# Side-chain changes in an antibody Fv against a TIGR04076 family protein

The target was a TIGR04076 family protein from Actinomycetota.

Target sequence: MLPGSERVRVVVEKIDEMRGSGRVGDSFEVNGTALTLPPGGTFCPEALAVVLPIVVMRQSPLPADSWLIRKPWICGADARENLVMRVEGLDADEQESTEPGTEVTE

Starting Fv, numbered sequentially along each chain: VH: EVQLVQSGAEVKKPGSSVKVSCKASGYTFNNYVISWVRQAPGQGLEWMGEILPGYGTTYYAQKFQGRVTITADESTSTAYMELSSLRSEDTAVYYCARRKVDPYYFLYWGQGTLVTVSS VL: NFMLTQPHSVSESPGKTVTISCTRSSGGTIGASVQWYQQRPGSAPTTVIYRVNERPSGVPDRFSGSIDSSSNSASLTISGLKTEDEADYYCQSGELFEITIVFGGGTKLTVL

In silico complex, binder last:
């Protein structure tokens, strides 16, 4: 079992036909019980409704070879649109991005 | 700090095998994937396959399926890549790289191991 | 598998801006997970961009990335070029629903 991830990000990876469910790159994060969007960002509520239970599963411990760990893609509700979302655990990796204005001096 | 230290350069004859090691430190070995990427002289990067240590789960690029074996030893925090039936076109620098289980990008790379296949 | 096509080489003067393209071949749409690696001669690759436009710690903000769905491509943009930026650059993405990692052919950046 791998430990669950407190922070989880969902990002729209692919859309075959734009039908109003958003844009490639649209994202949100859940940290514990808090959902946030990038500044000025939006996320389709229908896509959110499909993926949000999966986010809760990803926050729980899972086998390392589970589909949600190894192949973490979720399709939206409209098969003609074929919107694909990726679900990522955001537990810290020491060299991942830091905001330029987040110096720890003080 | 995360470090990946690879074994030294090797010279091999065609038809033989090579086994390159990658010793990991600075993190929980079983929680991250080790991938292997090679680069022939003057050429680009080519993904070979990967392992999640502890579970032993492996995935191989189709080009290398049947010739590559990737293993891990939890007790030494070391991953291995063995390539069999070597040919001259297998001459390359072989890198190990670490990624998180669900994201598909590499932030940490080993220093590379030159494998030369010649008569 | 699909291919990621990059220009073989690009060049530009110090202080200027260069953009390196990475175009996915037919059979699918370039996704929102595109990485860029810098490789200097004799050295291992290093990550300069991941997840399209995020920078690892220590990578200067003059490195940026984007995607353009209409051209099915991703781009690495380096502004304020410095001579130390002279290197090979590789894009990388994967196929949806598969454990597959694909690198572009690489672009040699020359800073004149």
């Amino acid at each position: 079992m791998l430990p669950g991830s407190e922070r989880v990000r969902v990002v729209v990876e692919k859309i075959d036909e734009m039908r109003g469910s958003g844009r490639v790159g649209d994202s949100f994060e859940v940290n514990g019980t808090a959902l946030t969007l990038p500044p000025g960002g939006t996320f389709c509520p229908e896509a959110l409704a499909v993926v949000l239970p999966i986010v809760v599963m990803r926050q729980s411990p899972l086998p390392a070879d589970s589909w949600l760990i190894r192949k973490p893609w979720i399709c939206g509700a409209d098969a003609r649109e074929n919107l694909v979302m990726r679900v990522e655990g955001l537990d810290a990796d020491e060299q991942e991005s830091t905001e330029p204005g987040t110096e720890v001096t003080e | 700090e995360v470090q990946l230290v690879q074994s030294g350069a090797e010279v091999k004859k065609p038809g033989s095998s090579v086994k390159v090691s990658c010793k990991a430190s600075g993190y929980t070995f079983n929680n991250y994937v080790i991938s292997w990427v090679r680069q022939a002289p003057g050429q680009g990067l080519e993904w070979m396959g990967e392992i999640l240590p502890g579970y032993g789960t492996t995935y191989y690029a189709q080009k290398f399926q049947g010739r590559v074996t990737i293993t891990a030893d939890e007790s030494t925090s070391t991953a291995y890549m063995e390539l069999s039936s070597l040919r001259s076109e297998d001459t390359a620098v072989y890198y190990c790289a670490r990624r998180k289980v669900d994201p598909y990008y590499f932030l940490y790379w080993g220093q590379g191991t030159l494998v030369t296949v010649s008569s | 598998n699909f291919m990621l096509t990059q220009p073989h080489s690009v060049s530009e003067s110090p202080g200027k801006t260069v953009t390196i393209s990475c175009t996915r071949s037919s059979g699918g749409t370039i996704g929102a997970s595109v990485q860029w690696y810098q490789q200097r001669p004799g050295s291992a690759p290093t990550t300069v961009i991941y997840r399209v436009n995020e920078r690892p710690s220590g990578v200067p903000d003059r490195f940026s990335g984007s995607i353009d769905s209409s051209s099915n491509s991703a781009s690495l943009t380096i502004s304020g070029l410095k001579t130390e930026d002279e290197a090979d650059y590789y894009c990388q993405s994967g196929e949806l629903f598969e454990i597959t990692i694909v690198f572009g052919g690489g672009t040699k950046l020359t800073v004149l």

Every structure and binding outcome here was predicted from a modelled interface, not measured.

## Variant 1: H:V101I and H:D102R

In CDR-H3 of the heavy chain (H:), a valine was enlarged and an aspartate's charge reversed. Neither had assignable contacts, because the starting design could not be placed reliably on the target. The modelled interface deteriorated, and the start remained the parent. The variant's placement was also uncertain, so contacts offered no explanation.

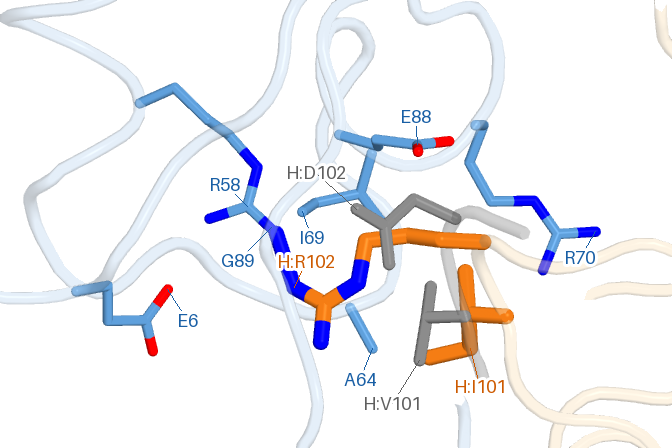
H:V101I and H:D102R, with old side chains in gray, new ones in orange and target residues, including R58, R70 and E88, in blue. In every panel, a dashed line is a polar contact in that particular model; the text goes by what most predictions agree on, which may be fewer bonds.

## Variant 2: L:L96P

Proline replaced a leucine in CDR-L3 of the light chain (L:), again with no dependable earlier contacts. The modelled interface improved, making this the new parent. L:P96 rested against target E13, K14, W73 and V84. A compact nonpolar side chain probably fitted this patch of strands better than the longer leucine.

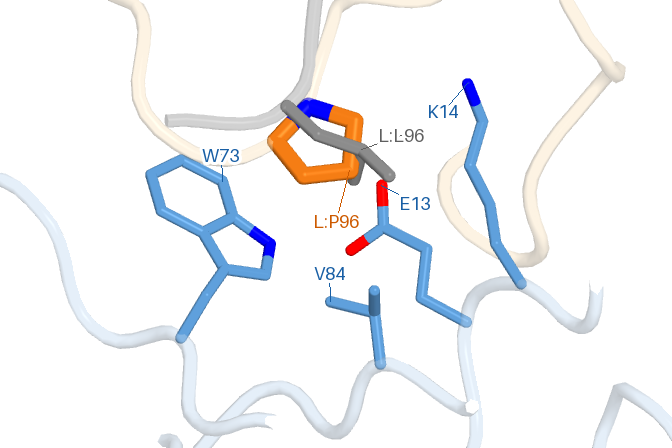
L:L96P with target E13, K14, W73 and V84.

## Variant 3: H:G54L

A CDR-H2 glycine with no lasting target contact became leucine. A large improvement in the modelled interface followed, and the change was kept. H:L54 packed against target L2. Its neighbour H:Y55 left target D65 to contact M1 and hydrogen-bond to the backbones of L2 and L62, while H:L52 lost target A64. The added hydrophobic surface likely helped the loop engage the target's N-terminus.

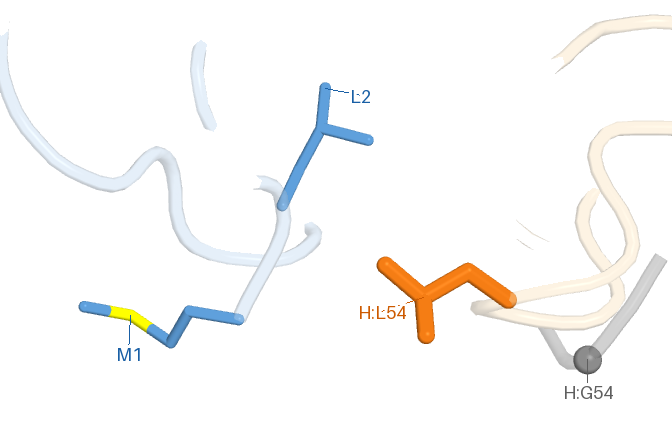
H:G54L with target M1 and L2.

## Variant 4: L:T29S

This change removed a methyl group from a CDR-L1 threonine whose backbone hydrogen-bonded to target K14. The modelled interface held steady, and the parent was retained. Serine made the same bond, as expected for a contact supplied by the main chain.

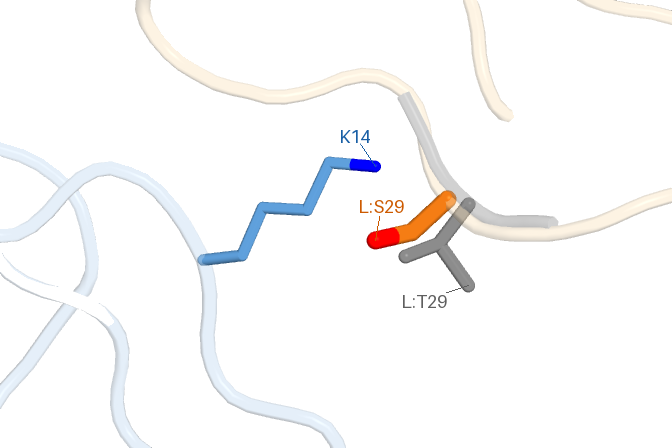
L:T29S with target K14.

## Variant 5: L:I30E and L:E98F

A charge entered CDR-L1 where L:I30 grazed target K14, and an aromatic ring entered CDR-L3 where L:E98 grazed target W73. The modelled interface deteriorated sharply, and both changes were dropped. The Fv no longer had a reliable placement. Glutamate may have disturbed packing within its loop, but this pair could not separate the two effects.

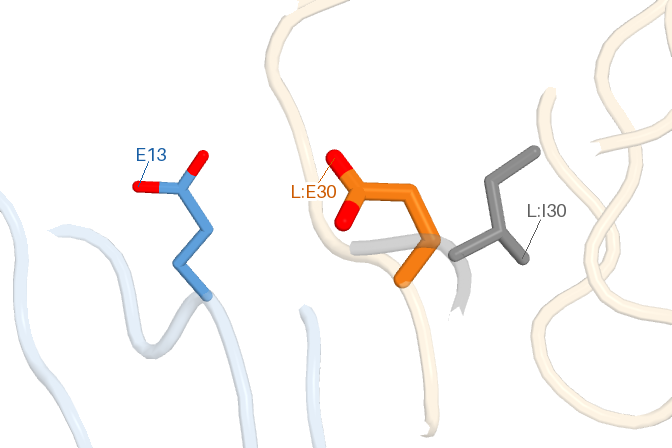
L:I30E with target E13.

## Variant 6: H:K100S

Serine replaced a CDR-H3 lysine that hydrogen-bonded to the backbone of target G89 and lay against E94. The modelled interface deteriorated greatly, so lysine stayed. H:S100 only brushed target D93, the Fv shifted, and H:Y32 lost its hydrogen bond to target D91. This acidic stretch apparently called for a long, positively charged side chain.

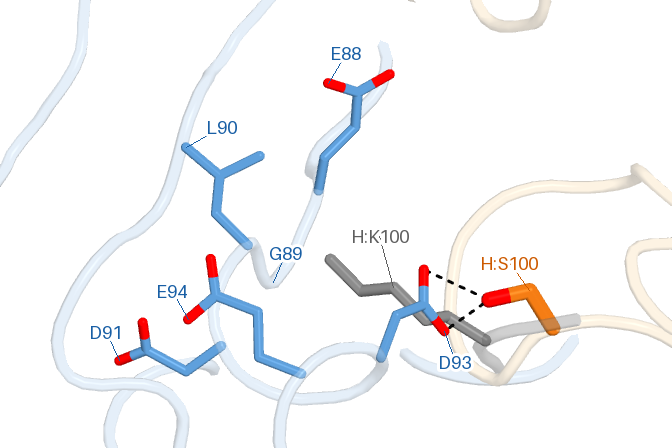
H:K100S with target E88, G89, D91, D93 and E94.

## Variant 7: H:Y32R and H:L107H

Arginine replaced the CDR-H1 tyrosine that hydrogen-bonded to target D91, and histidine replaced a CDR-H3 leucine with no persistent target contact. The result was a severe deterioration of the modelled interface, and neither change was kept.

H:R32 made only glancing contact with target D91 and D93. In the shifted pose, H:N31, H:L54 and H:Y55 lost packing on the target's N-terminus, while H:L52 met target A64 and D65. Either the missing tyrosine bond or disturbed support for CDR-H3 could have been responsible.

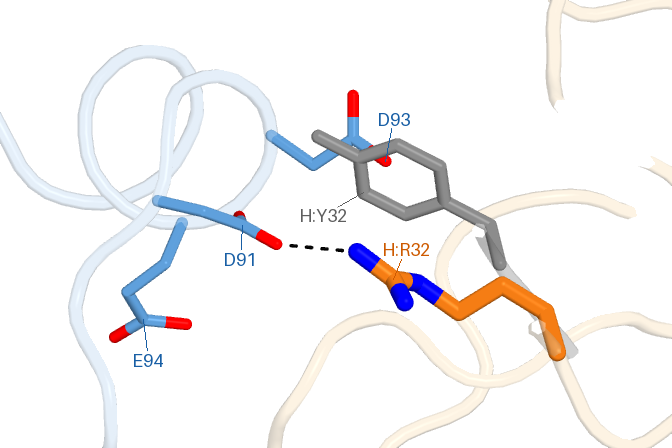
H:Y32R with target D91, D93 and E94.

## Variant 8: H:R99G and H:P103T

Both changes fell in CDR-H3, where H:R99 had no consistent target contact and H:P103 lay against target E88. Together they improved the modelled interface, and the variant became the parent.

H:T103 still packed against E88, and its backbone hydrogen-bonded to target R70. The backbones of H:K100 and H:V101 also gained bonds to R70, and that of H:D102 to target R86. In exchange, L:A32 lost its bond to R86 and L:S33 its packing on target E13. Glycine adds flexibility, and replacing proline frees a backbone amide, so the loop may have settled into a better fit. Neither change was tested alone.

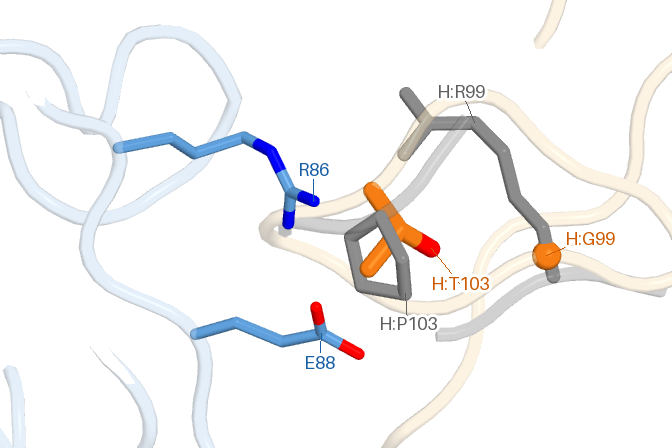
H:R99G and H:P103T with target R86 and E88.

## Variant 9: H:Y105K

Lysine replaced a CDR-H3 tyrosine that hydrogen-bonded to target E88 and E94. The modelled interface deteriorated markedly, leaving the parent in place. H:K105 formed a salt bridge with target D93, but the Fv moved: H:N31, H:Y32 and H:V33 lost contacts with target P3, D91 and R70, respectively. The rigid ring had probably positioned its hydroxyl in a way that a flexible cation could not mimic, even among acidic partners.

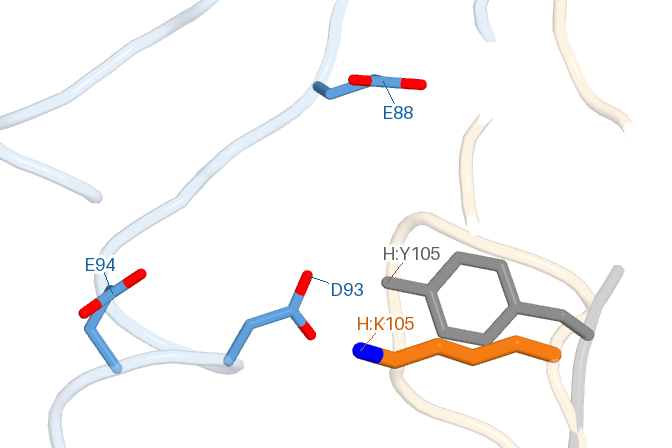
H:Y105K with target E88, D93 and E94.

## Variant 10: L:E54Y

Tyrosine replaced a CDR-L2 glutamate that formed a salt bridge with target R9 and packed against S97. The modelled interface fared about the same, and the parent stood. L:Y54 merely skimmed S97, while L:R51 gained packing on R9 and lost its salt bridge with target E88. A close approach of like charges between H:D102 and E88 also disappeared, so gains and losses may have cancelled.

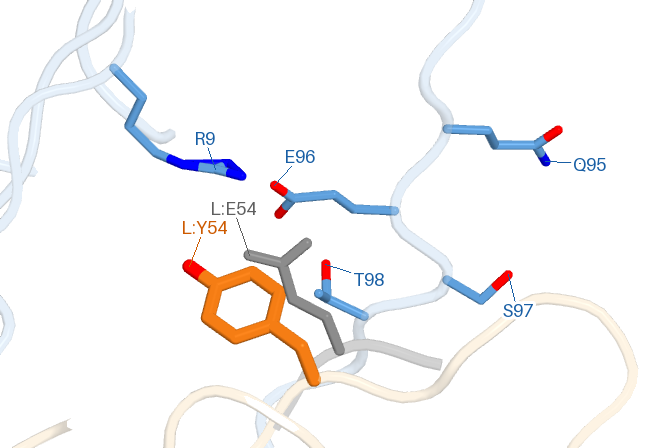
L:E54Y with target R9 and S97.

## Variant 11: L:E54Q

The same glutamate, partner to target R9 and S97, became glutamine, which has a similar shape but no charge. Again the modelled interface was essentially level, and the change was set aside. The contacts rearranged as they had with tyrosine, suggesting that the R9 salt bridge brought little net benefit.

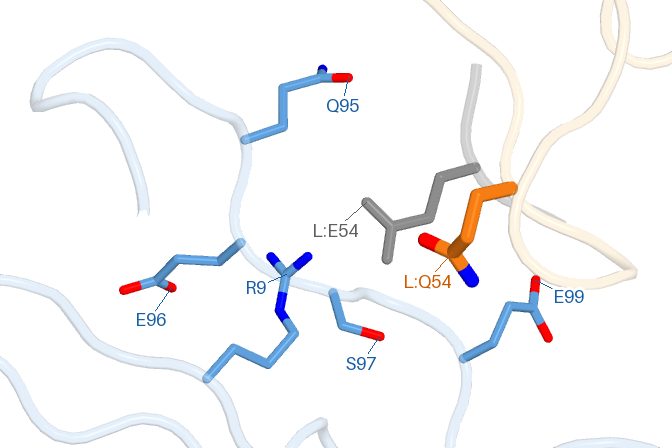
L:E54Q with target R9 and S97.

## Variant 12: L:P96V

Valine replaced the CDR-L3 proline, which in this parent sat against target K14, W73 and V84. No clear gain or loss emerged in the modelled interface, so proline stayed. Valine covered the same residues, although L:T29 lost its bond to K14 and L:E54 its bridge to target R9. Compact nonpolar bulk therefore seemed more important here than proline's ring.

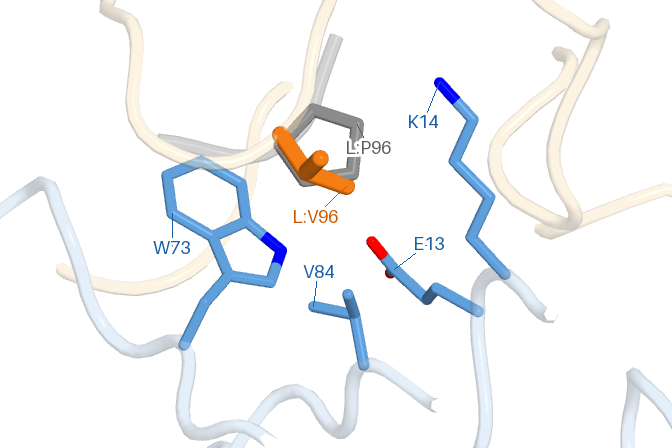
L:P96V with target E13, K14, W73 and V84.

## Variant 13: H:K100R and L:G31I

Arginine replaced the CDR-H3 lysine, which by now formed salt bridges with target E88 and E94 and hydrogen bonds with R70 and G89. Isoleucine replaced a CDR-L1 glycine that scarcely reached target E13 and K14. The modelled interface remained comparable, and the parent was kept.

H:R100 preserved those polar contacts but not the packing on E94, consistent with a need for length and positive charge. L:I31 packed against E13 and K14, while L:T29 lost its bond to K14, perhaps offsetting that gain.

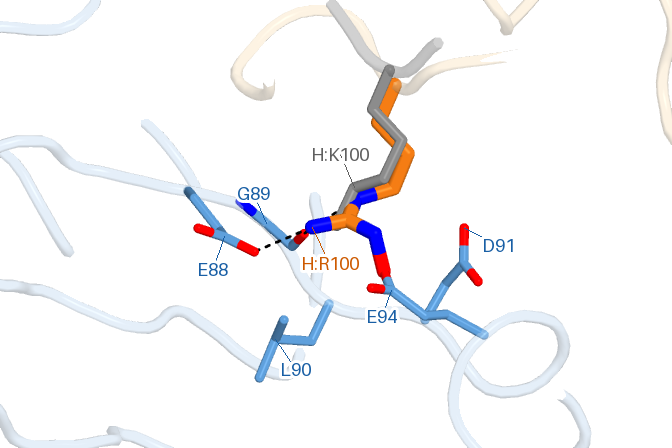
H:K100R with target E88, G89 and E94.

## Variant 14: L:I30L

The CDR-L1 isoleucine at the edge of target K14 became its isomer, leucine. This made little difference to the modelled interface and was not carried forward. L:L30 had no sustained target contact, though L:T29 gained packing on K14. Either hydrophobic shape seemed acceptable at this peripheral position.

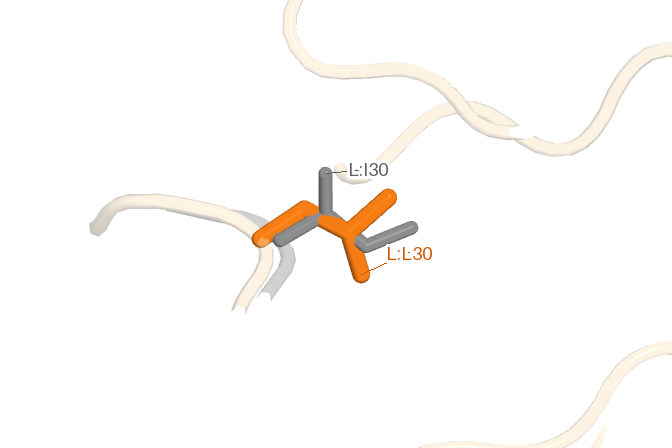
L:I30L, with no target residue close enough to be drawn.

## Variant 15: L:E98V

Valine replaced the CDR-L3 glutamate that lightly touched target W73. The modelled interface was practically unchanged, and the parent stayed. Valine's contact with W73 was similarly faint, suggesting that the negative charge contributed little.

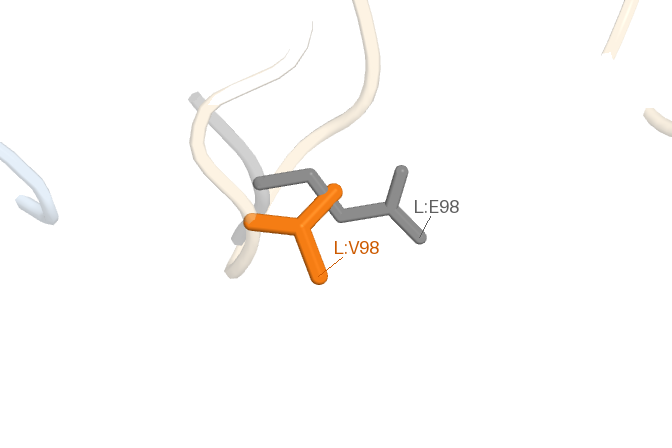
L:E98V, with no target residue near enough to be shown.

## Variant 16: H:Y105R and L:E98W

Arginine replaced the CDR-H3 tyrosine bonded to target E88 and E94, and tryptophan replaced the CDR-L3 glutamate bordering target W73. The modelled interface deteriorated steeply, and the pair was discarded.

H:R105 lay near the like charge of target R70, while L:W98 still only grazed W73. The pose shifted, separating H:N31, H:Y32 and H:L54 from target P3, D91 and L2, respectively. The resemblance to H:Y105K pointed to loss of the tyrosine, although the bulky tryptophan could have contributed.

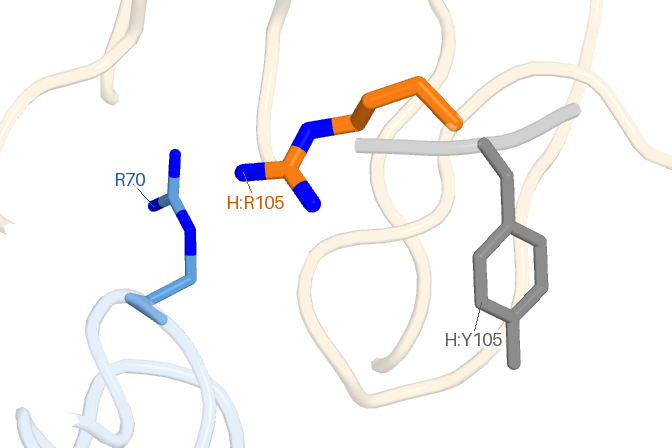
H:Y105R with target R70, the old binder laid onto the new pose.

## Variant 17: L:T29D and L:R55S

Aspartate replaced the CDR-L1 threonine whose backbone bonded to target K14, and serine replaced a CDR-L2 arginine in marginal contact with target Q95. The modelled interface came out about even, and neither change was adopted. L:D29 kept the backbone bond but approached the like charge of target D16, while L:S55 had no regular target contact. Both side chains probably mattered little.

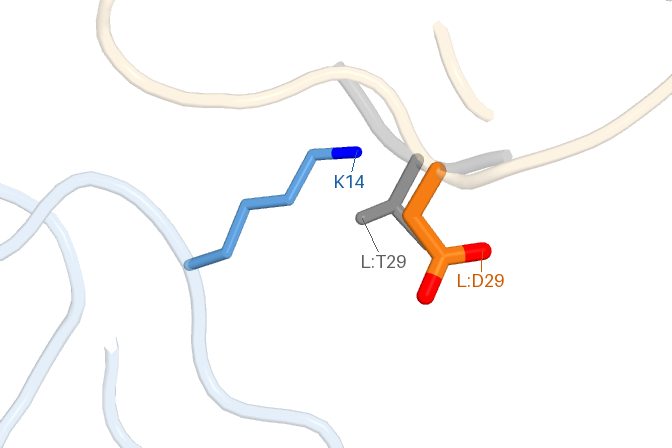
L:T29D with target K14.

## The final design

The best design was variant 8, carrying L:L96P, H:G54L, H:R99G and H:P103T. Its modelled interface was greatly improved over the start and was predicted with confidence.

Final sequence: VH: EVQLVQSGAEVKKPGSSVKVSCKASGYTFNNYVISWVRQAPGQGLEWMGEILPLYGTTYYAQKFQGRVTITADESTSTAYMELSSLRSEDTAVYYCARGKVDTYYFLYWGQGTLVTVSS VL: NFMLTQPHSVSESPGKTVTISCTRSSGGTIGASVQWYQQRPGSAPTTVIYRVNERPSGVPDRFSGSIDSSSNSASLTISGLKTEDEADYYCQSGEPFEITIVFGGGTKLTVL

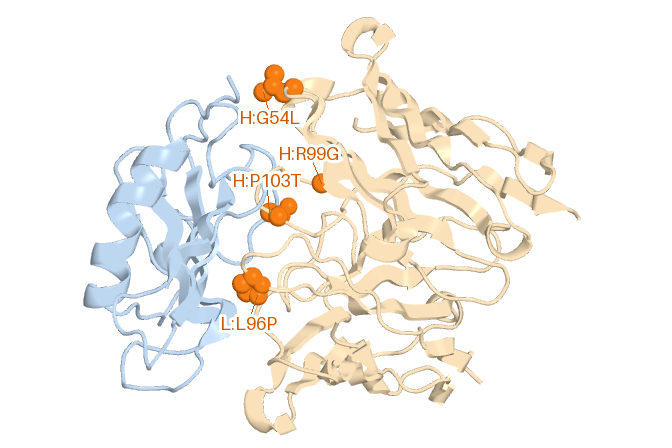
The whole final complex, with the target pale blue, the binder pale orange and the side chains that differ from the start as orange spheres.

## What this target wants from a binder

The predictions favored a CDR-H3 whose backbone could hydrogen-bond to target R70 and R86, as it did with H:G99 and H:T103 together. Facing target E88 and E94, they favored a long cation at H:100, lysine or apparently arginine, and tyrosine at H:105. In the final model, H:Y32 also bonded to target D91, while H:E50 and H:D102 formed salt bridges with target R70 and R58, respectively, though none of these was tested alone.

Nonpolar packing was favored elsewhere: leucine at H:54 against target L2, supported by H:Y55, and a compact proline or valine at L:96 against target W73 and V84, alongside L:F97. Positions L:29 and L:54 tolerated varied side chains without predicted gain.

The predictions argued against shortening H:100 to serine or exchanging H:Y105 for a cation. The pairs H:V101I with H:D102R, H:Y32R with H:L107H, and L:I30E with L:E98F were also disfavored. Near this target's acidic loop, positive charge alone was not enough, and the predictions favored side chains with the reach and shape to preserve its hydrogen bonds with the binder.